# Shaping a minibinder against an ACB domain

A phenylalanine on a loop of the target marks one end of this binding site, and a tyrosine-rich stretch of helix marks the other. The target is an ACB domain-containing protein from Dermanyssoidea, and the binder is a helical minibinder of 68 residues.

Target sequence: MSGEISIEDQFDAAVQIIRRLPKNGSFRPPYTLQLAFYSYYKQATVGPCRGSRPHFFDVVARAKFESWNALGSMDKVTAMKKYVNEFVDTVKKLRQSATPEEIMLALTYAEPKHIALFMPLFADCDLPPELNNAIFKNC

Starting design: MTIAEKEEILIRQIERLARRNGISPALRRRFIRTVRENPDMSDDEAYDFLKEIILSLQIFGEILNFDN

Folding the sequences together gives this model.
């Protein structure tokens, strides 16, 4: 089981967990962390940044370009590892600052198969009942 | 791009941000004044200025949308 978990599987799971979080929810990372997730994702899925620098007035697009371009020739596997490490660090920080109720609510948006790949991060959390049953129930 | 064209673009961007985020008329006027008092900003400086406005308004919520 543990020997079969690849960095690609962890990366895909982390991406889906982040993607499913509500945009207006309690998880509100600073923009620098958001740019880090974006840039590692693009490097991991596309590779090095290409194309022209967005104009100065296109601020979000330019910030995204600058963050991705700064990764240079970083290979895809390294980018996946950095994404996963940033995700793990973010979860650890949330567990230090968020209430158990806030963590439980955030977990309701995730799919069981993705959370299962990161169970050490959630070992002491009160899981939503539906998620708990899905992870620990034999099918 | 001329200095006048860049100034006009910056002012339009400030006006758009103010409308979309409900910033006070006083703050809006302060941003516009800064642009007019610094007419020779480089593209990088103009970007940094607009970025600082966006940060102060906390508008960066949708970067995690991973489209192209």
């Amino acid at each position: 089981m543990s020997g079969e978990i690849s960095i690609e599987d962890q990366f895909d799971a982390a991406v889906q967990i982040i993607r499913r979080l509500p945009k207006n929810g309690s998880f509100r990372p600073p923009y620098t962390l958001q740019l880090a997730f974006y840039s590692y994702y693009k490097q991991a899925t596309v590779g090095p940044c290409r194309g022209s620098r967005p104009h100065f007035f296109d601020v979000v697009a330019r910030a995204k370009f600058e963050s991705w371009n700064a990764l240079g020739s970083m290979d895809k596997v390294t980018a996946m590892k950095k994404y996963v490490n940033e995700f793990v660090d973010t979860v650890k920080k949330l567990r230090q600052s968020a209430t158990p109720e806030e963590i439980m609510l955030a977990l309701t948006y995730a799919e069981p198969k993705h959370i299962a790949l990161f169970m050490p991060l959630f070992a002491d959390c009160d899981l939503p009942p539906e998620l708990n049953n899905a992870i620990f129930k034999n099918c | 791009m001329t200095i006048a064209e860049k100034e006009e673009i910056l002012i339009r961007q400030i006006e758009r941000l103010a409308r979309r985020n409900g910033i006070s008329p006083a703050l809006r006027r302060r941003f516009i004044r800064t642009v007019r008092e610094n007419p020779d900003m480089s593209d990088d400086e103009a970007y940094d200025f607009l970025k600082e406005i966006i940060l102060s308004l906390q508008i960066f919520g949708e970067i995690l949308n991973f489209d192209n």

All structures and binding effects here are computed from a model's assessment of the interface, not measured. Each variant is built on and compared with the working design, the best so far. Residues belong to the binder unless identified as the target's.

## Helix 3 and the tail

The first variant is A46S/Y47Q/F60V. A46 rests on target F56, Y47 lies against target F56, V59 and R62, and F60 meets target Y31 while its backbone hydrogen-bonds to target Q34. The modelled interaction gets much weaker, and no reliable placement emerges. Losing two aromatic rings plausibly removes too much packing surface.

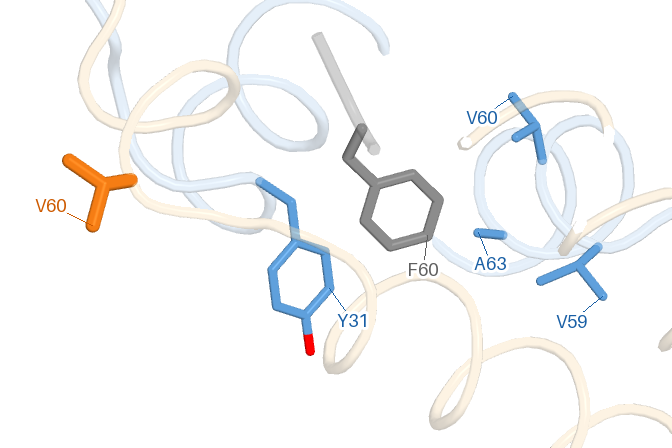
F60V overlaid on the earlier pose near target Y31, V59 and V60, with the old side chain gray, the new one orange and target residues blue. Each close-up shows one of several predicted models, with close polar atoms joined by dashes; the text follows the consensus of the predictions, so the two can differ.

A46Q/F60V/D67K alters the same contacts at 46 and 60, along with D67, which grazes target K42. It ranks lower, and its position is uncertain. Y47 is retained, so the cost may lie in the smaller residue at 60, crowding at 46 or a positive charge near the target lysine.

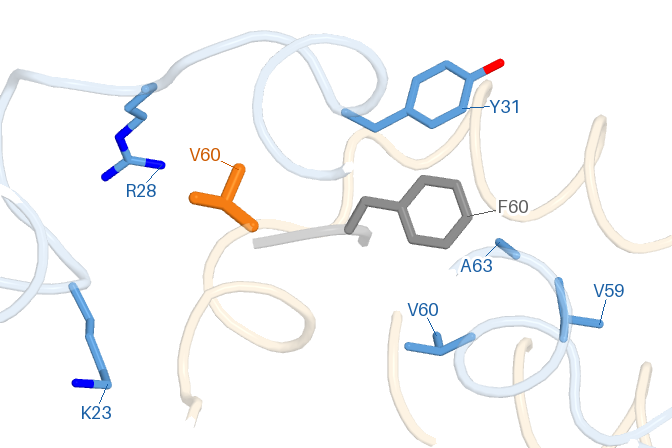
F60V overlaid on the earlier pose near target K23, R28 and Y31.

L10Y/Y47H/F60M replaces L10, which touches target F56, together with the rings at 47 and 60. This is a much poorer predicted binder, without a dependable pose. Histidine and methionine may be inadequate substitutes for broad six-membered rings.

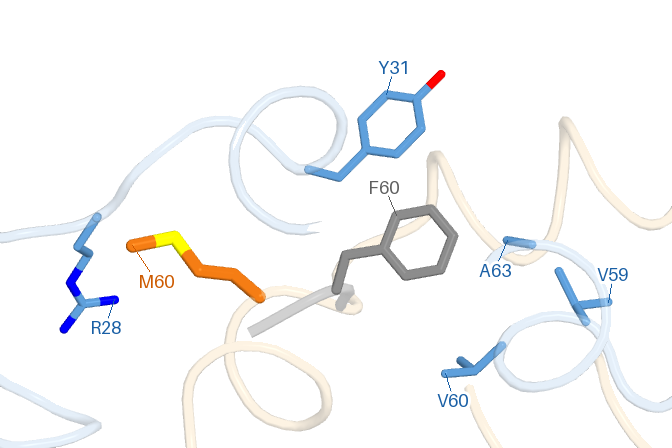
F60M overlaid on the earlier pose near target R28, Y31 and V60.

Y47A/L64N/N68E changes Y47 again, with L64, which lies against target I18, Q34 and F37, and N68, which skims target Y38 and K42. The variant ranks far lower and cannot be placed with confidence. It probably gives up hydrophobic contact at both ends of the site.

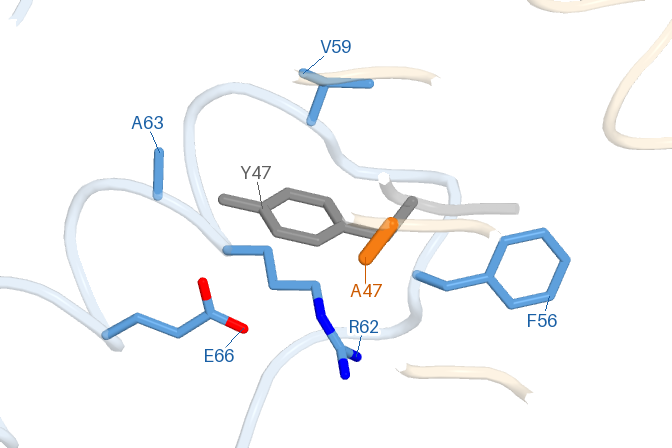
Y47A with target F56, V59 and R62.

## Helix 1 and the helical core

In K6R/L50A/L55F, the original residues contact target F56, V59 and Y31, respectively. The modelled interaction weakens, leaving the pose unresolved. Shrinking one leucine and enlarging the other could spoil the fit of helix 3.

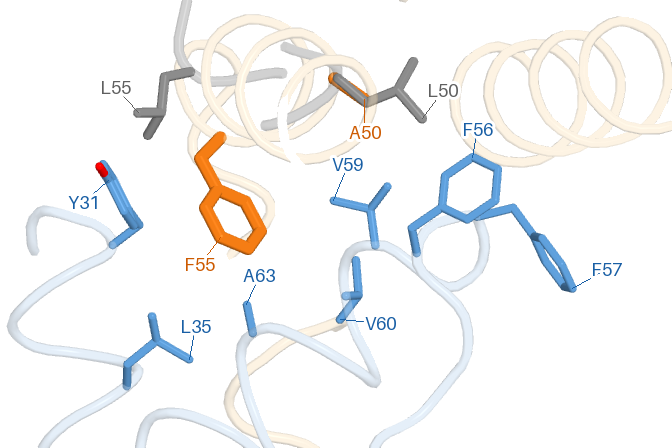
L55F and L50A with target Y31, F56 and V59.

K6A/L10I/L55A changes two neighbours of target F56 and the leucine against target Y31. It ranks lower. A6 and I10 still reach F56, but A55 has no steady partner. Although D43 gains a salt bridge to target R62, M1 and I9 leave target F56 and Y47 leaves target V59, suggesting looser packing.

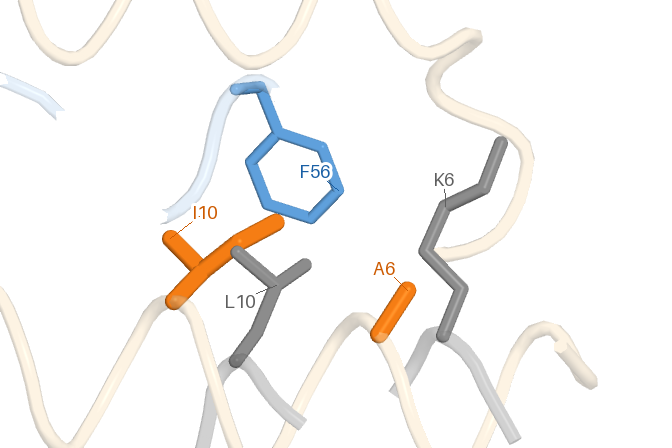
L10I and K6A beside target F56.

R20E/R36A/D44E changes two arginines with no steady target contact, and D44, which forms a salt bridge with target R62. The ranking is essentially unchanged, and the starting design is kept. None of the new residues holds a contact, so that salt bridge appears dispensable.

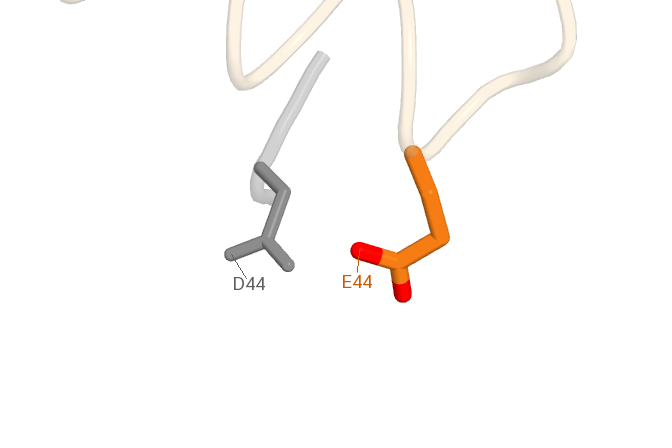
D44E, with the old binder overlaid on the new pose and no target residue near enough to draw.

E7L/E8Q/D48E changes acidic residues in helices 1 and 3, none in steady contact with the target. The modelled interaction gets much stronger, and this becomes the working design. The new side chains also stay off the target. Elsewhere, Q13 gains a hydrogen bond to the backbone of target F57, and L55 reaches target V59 and V60, while I9 loses target F57 and the packing of L10 and D43 against target F56 recedes. An indirect effect on helix seating is possible, but the contacts do not identify the responsible change.

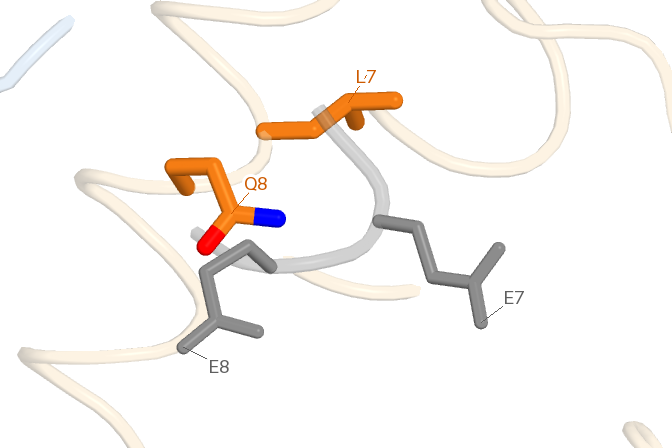
E7L and E8Q, with the old binder overlaid on the new pose and no target residue near enough to draw.

## The edges of the helical face

R36A/D43Y/E52Q changes R36 and D43, both now without steady target contacts, and E52, which brushes target Y31. It ranks far lower. Y43 only grazes target F56, and Q52 stays marginal. I9 loses target F56, while Y47 gains a hydrogen bond to its backbone. These small differences do not explain so large a drop.

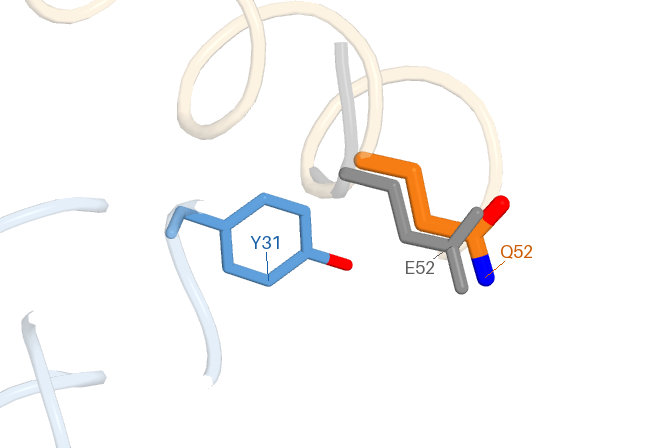
E52Q beside target Y31.

K6M/D43Y/I59P changes K6, which lies on target F56, the unengaged D43, and I59, which lightly touches target Q34. The result is a poorer predicted binder. M6 loses contact, and Y43 and P59 merely skim target F56 and R28. M1 and I9 leave F56 and Q13 loses its hydrogen bond, as L17, R20 and N21 engage target F57. Helix 1 seems to meet the target loop less favorably.

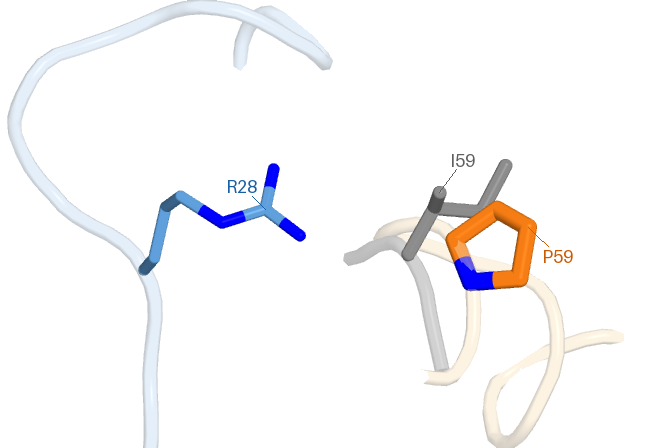
I59P beside target R28.

In L10F/Y47H/I59L, L10 starts at the fringe of target F56 and V59, Y47 against target F56, and I59 at the edge of target Q34. The modelled interaction weakens sharply, with no trustworthy pose. F60 is intact this time, which adds to the suspicion that histidine suits position 47 poorly.

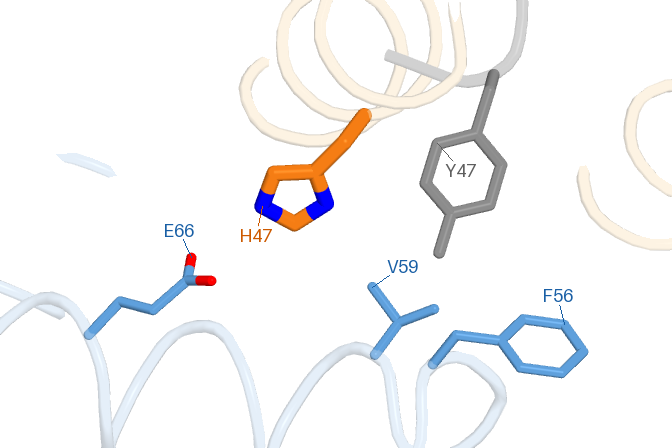
Y47H overlaid on the earlier pose near target F56, V59 and E66.

## Both ends of the site

K6Q/E52I/F66M changes K6 on target F56, E52 near target Y31, and F66, whose ring lies among target R19, Y38 and Y41. It ranks much lower. Q6 keeps its contact, I52 settles against target Y31 and L64 gains target I18, but M66 retains only target Y41. A flexible chain probably fills this pocket less well than a ring.

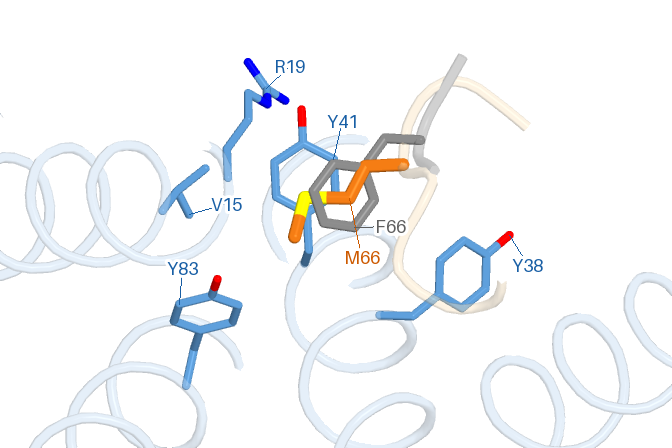
F66M with target R19, Y38 and Y41.

M1F/K6W/E52Y puts aromatics in place of M1 and K6, both on target F56, and E52, beside target Y31. This is a far poorer predicted binder, and its placement is unreliable. The added bulk may exceed the room available.

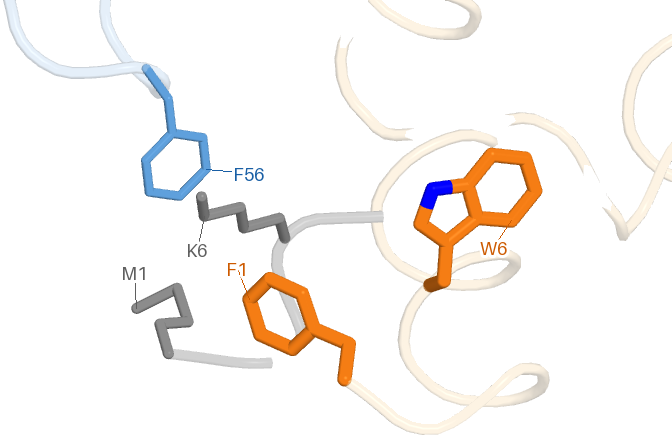
K6W and M1F overlaid on the earlier pose near target F56.

L10A/I59V/I63V trims the lightly engaged L10 and I59, plus I63, which nestles against target Y31, Q34 and L35. The variant ranks far lower. The pose shifts: A10 meets target F57, V59 and V63 both meet target Y31, and M1 and I9 leave target F56. Position 63 no longer packs against target Q34 or L35, so even slight shortening may unsettle the tail.

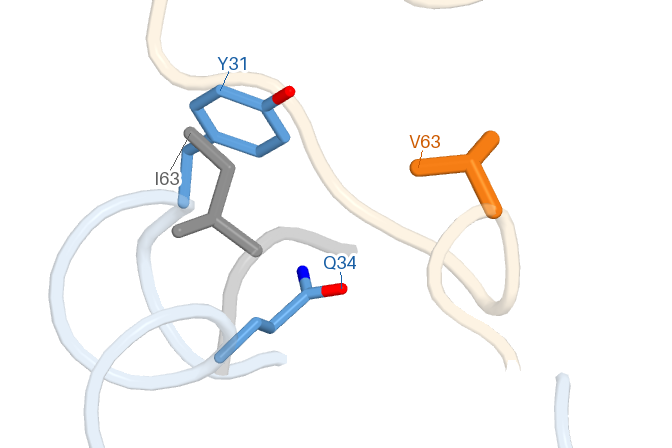
I63V near target Y31 and Q34, with the old binder overlaid on the new pose.

Y47W/L64I/N68Y changes Y47 on target F56, L64 against target Q34, F37 and Y38, and N68, which skims target Y38 and K64. The modelled interaction gets much weaker, and the pose is in doubt. Shape may matter as much as hydrophobicity, since tryptophan is larger than tyrosine and isoleucine branches closer to the backbone than leucine.

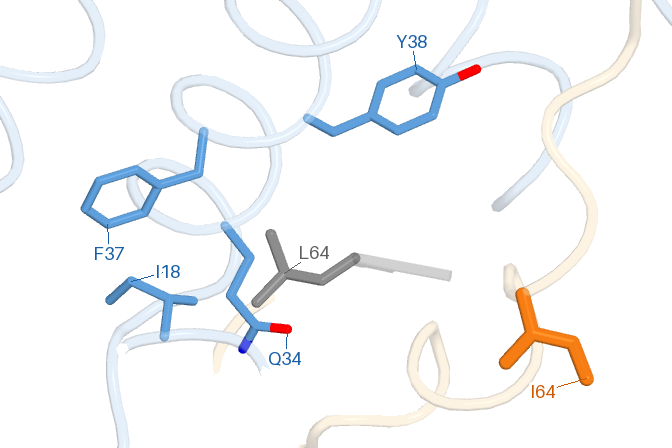
L64I overlaid on the earlier pose near target Q34, F37 and Y38.

K6L/K51F/I63A replaces the lysines lying on target F56 and V59, and the isoleucine against target Y31, Q34 and L35. It ranks far lower, with no settled placement. As with valine, too little side chain at 63 is a plausible contributor.

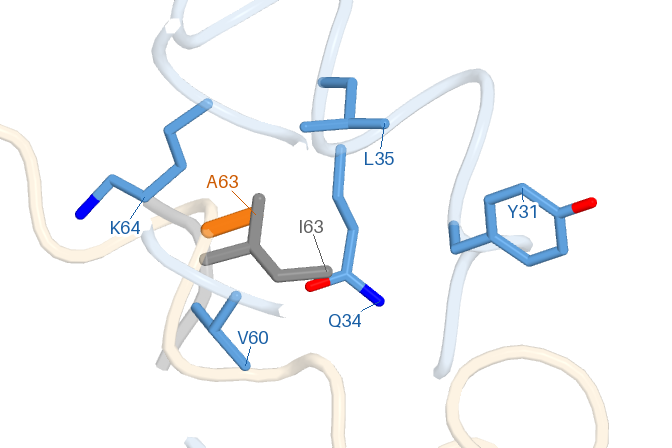
I63A with target Y31, Q34 and L35.

## The tail and its surroundings

K51S/E62D/F66Y changes K51 on target V59, E62 at the margin of target K64, and F66 among target R19, Y38 and Y41. This is a better predicted binder and becomes the working design. S51 and D62 make only glancing contacts. Y66 lies against target V15, R19 and Y41 and hydrogen-bonds to target Y83, so its hydroxyl may anchor the ring. L10 also closes onto target F56 and V59, and Y47 bonds to the F56 backbone, leaving the credit uncertain.

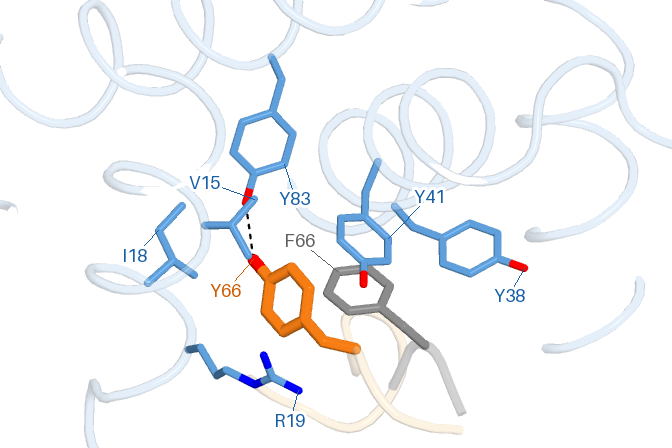
F66Y with target V15, R19, Y41 and Y83.

P25E/I32E/I59P changes two helix 2 residues away from the target, and I59, whose backbone now hydrogen-bonds to target Q34. The modelled interaction weakens. Y66 gains some contacts, but P59 has none, I63 loses its backbone bond to Q34, and F60 leaves target I18 and F27. Both variants with proline at 59 rank lower, perhaps because it restricts the tail's backbone and lacks an amide hydrogen.

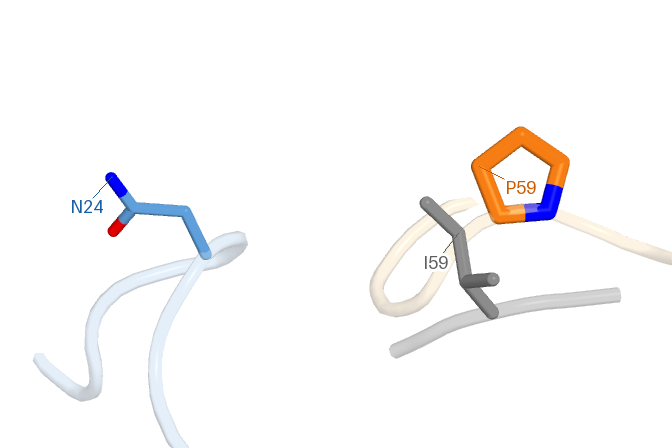
I59P near target N24.

K6R/E52Q/Y66F changes K6 on target F56, E52, now against target Y31, and Y66 with its bond to target Y83. It ranks far lower. R6 loses contact, Q52 only brushes Y31, and F66 trades target V15 and the hydrogen bond for target Y38. L10 and F60 also lose packing. This is consistent with a useful hydroxyl at 66, though the other changes could account for the drop.

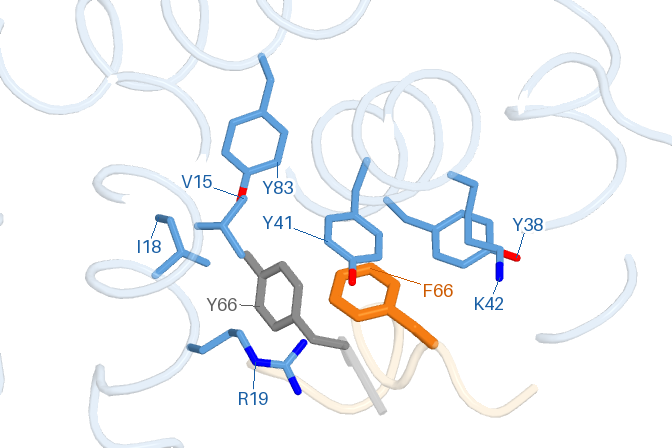
Y66F with target V15, Y38, Y41 and Y83.

## What the target asks of a binder

The best design carries E7L/E8Q/D48E and K51S/E62D/F66Y. It ranks far above the start, and its interface is predicted with confidence.

Final design: MTIAEKLQILIRQIERLARRNGISPALRRRFIRTVRENPDMSDDEAYEFLSEIILSLQIFGDILNYDN

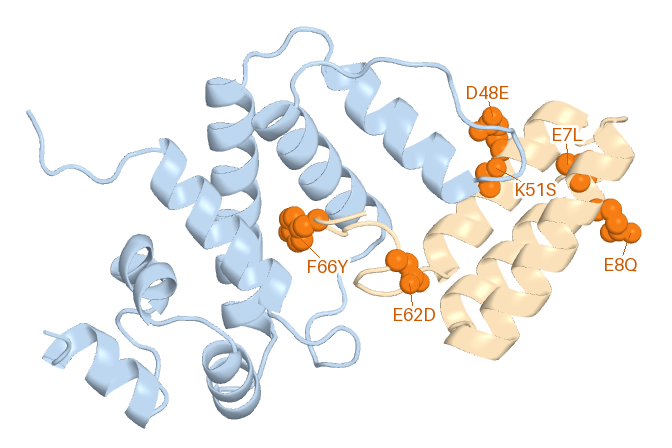
The final complex, with the target pale blue, the binder pale orange and side chains that differ from the start as orange spheres.

The predictions favor enclosing target F56 with the aliphatic portions of M1, K6, I9 and L10 and the ring of Y47. Y47 also hydrogen-bonds to target R62 and the F56 backbone, and Q13 to the backbone of target F57. In the middle, I54 and L55 provide hydrophobic cover for target V59, and E52 and L55 meet target Y31.

In the tail, the predictions favor phenylalanine at 60 against target I18, F27 and neighbouring loop residues, full-sized aliphatic side chains at 63 and 64, and a backbone free to hydrogen-bond with target Q34. Tyrosine at 66 supplies both a ring for the pocket and a hydroxyl for target Y83.

Because every variant combines changes, these preferences remain inferences. The predictions argue against replacing K6, Y47 or F60, adding bulky aromatics around target F56, shortening I63, or placing proline at 59.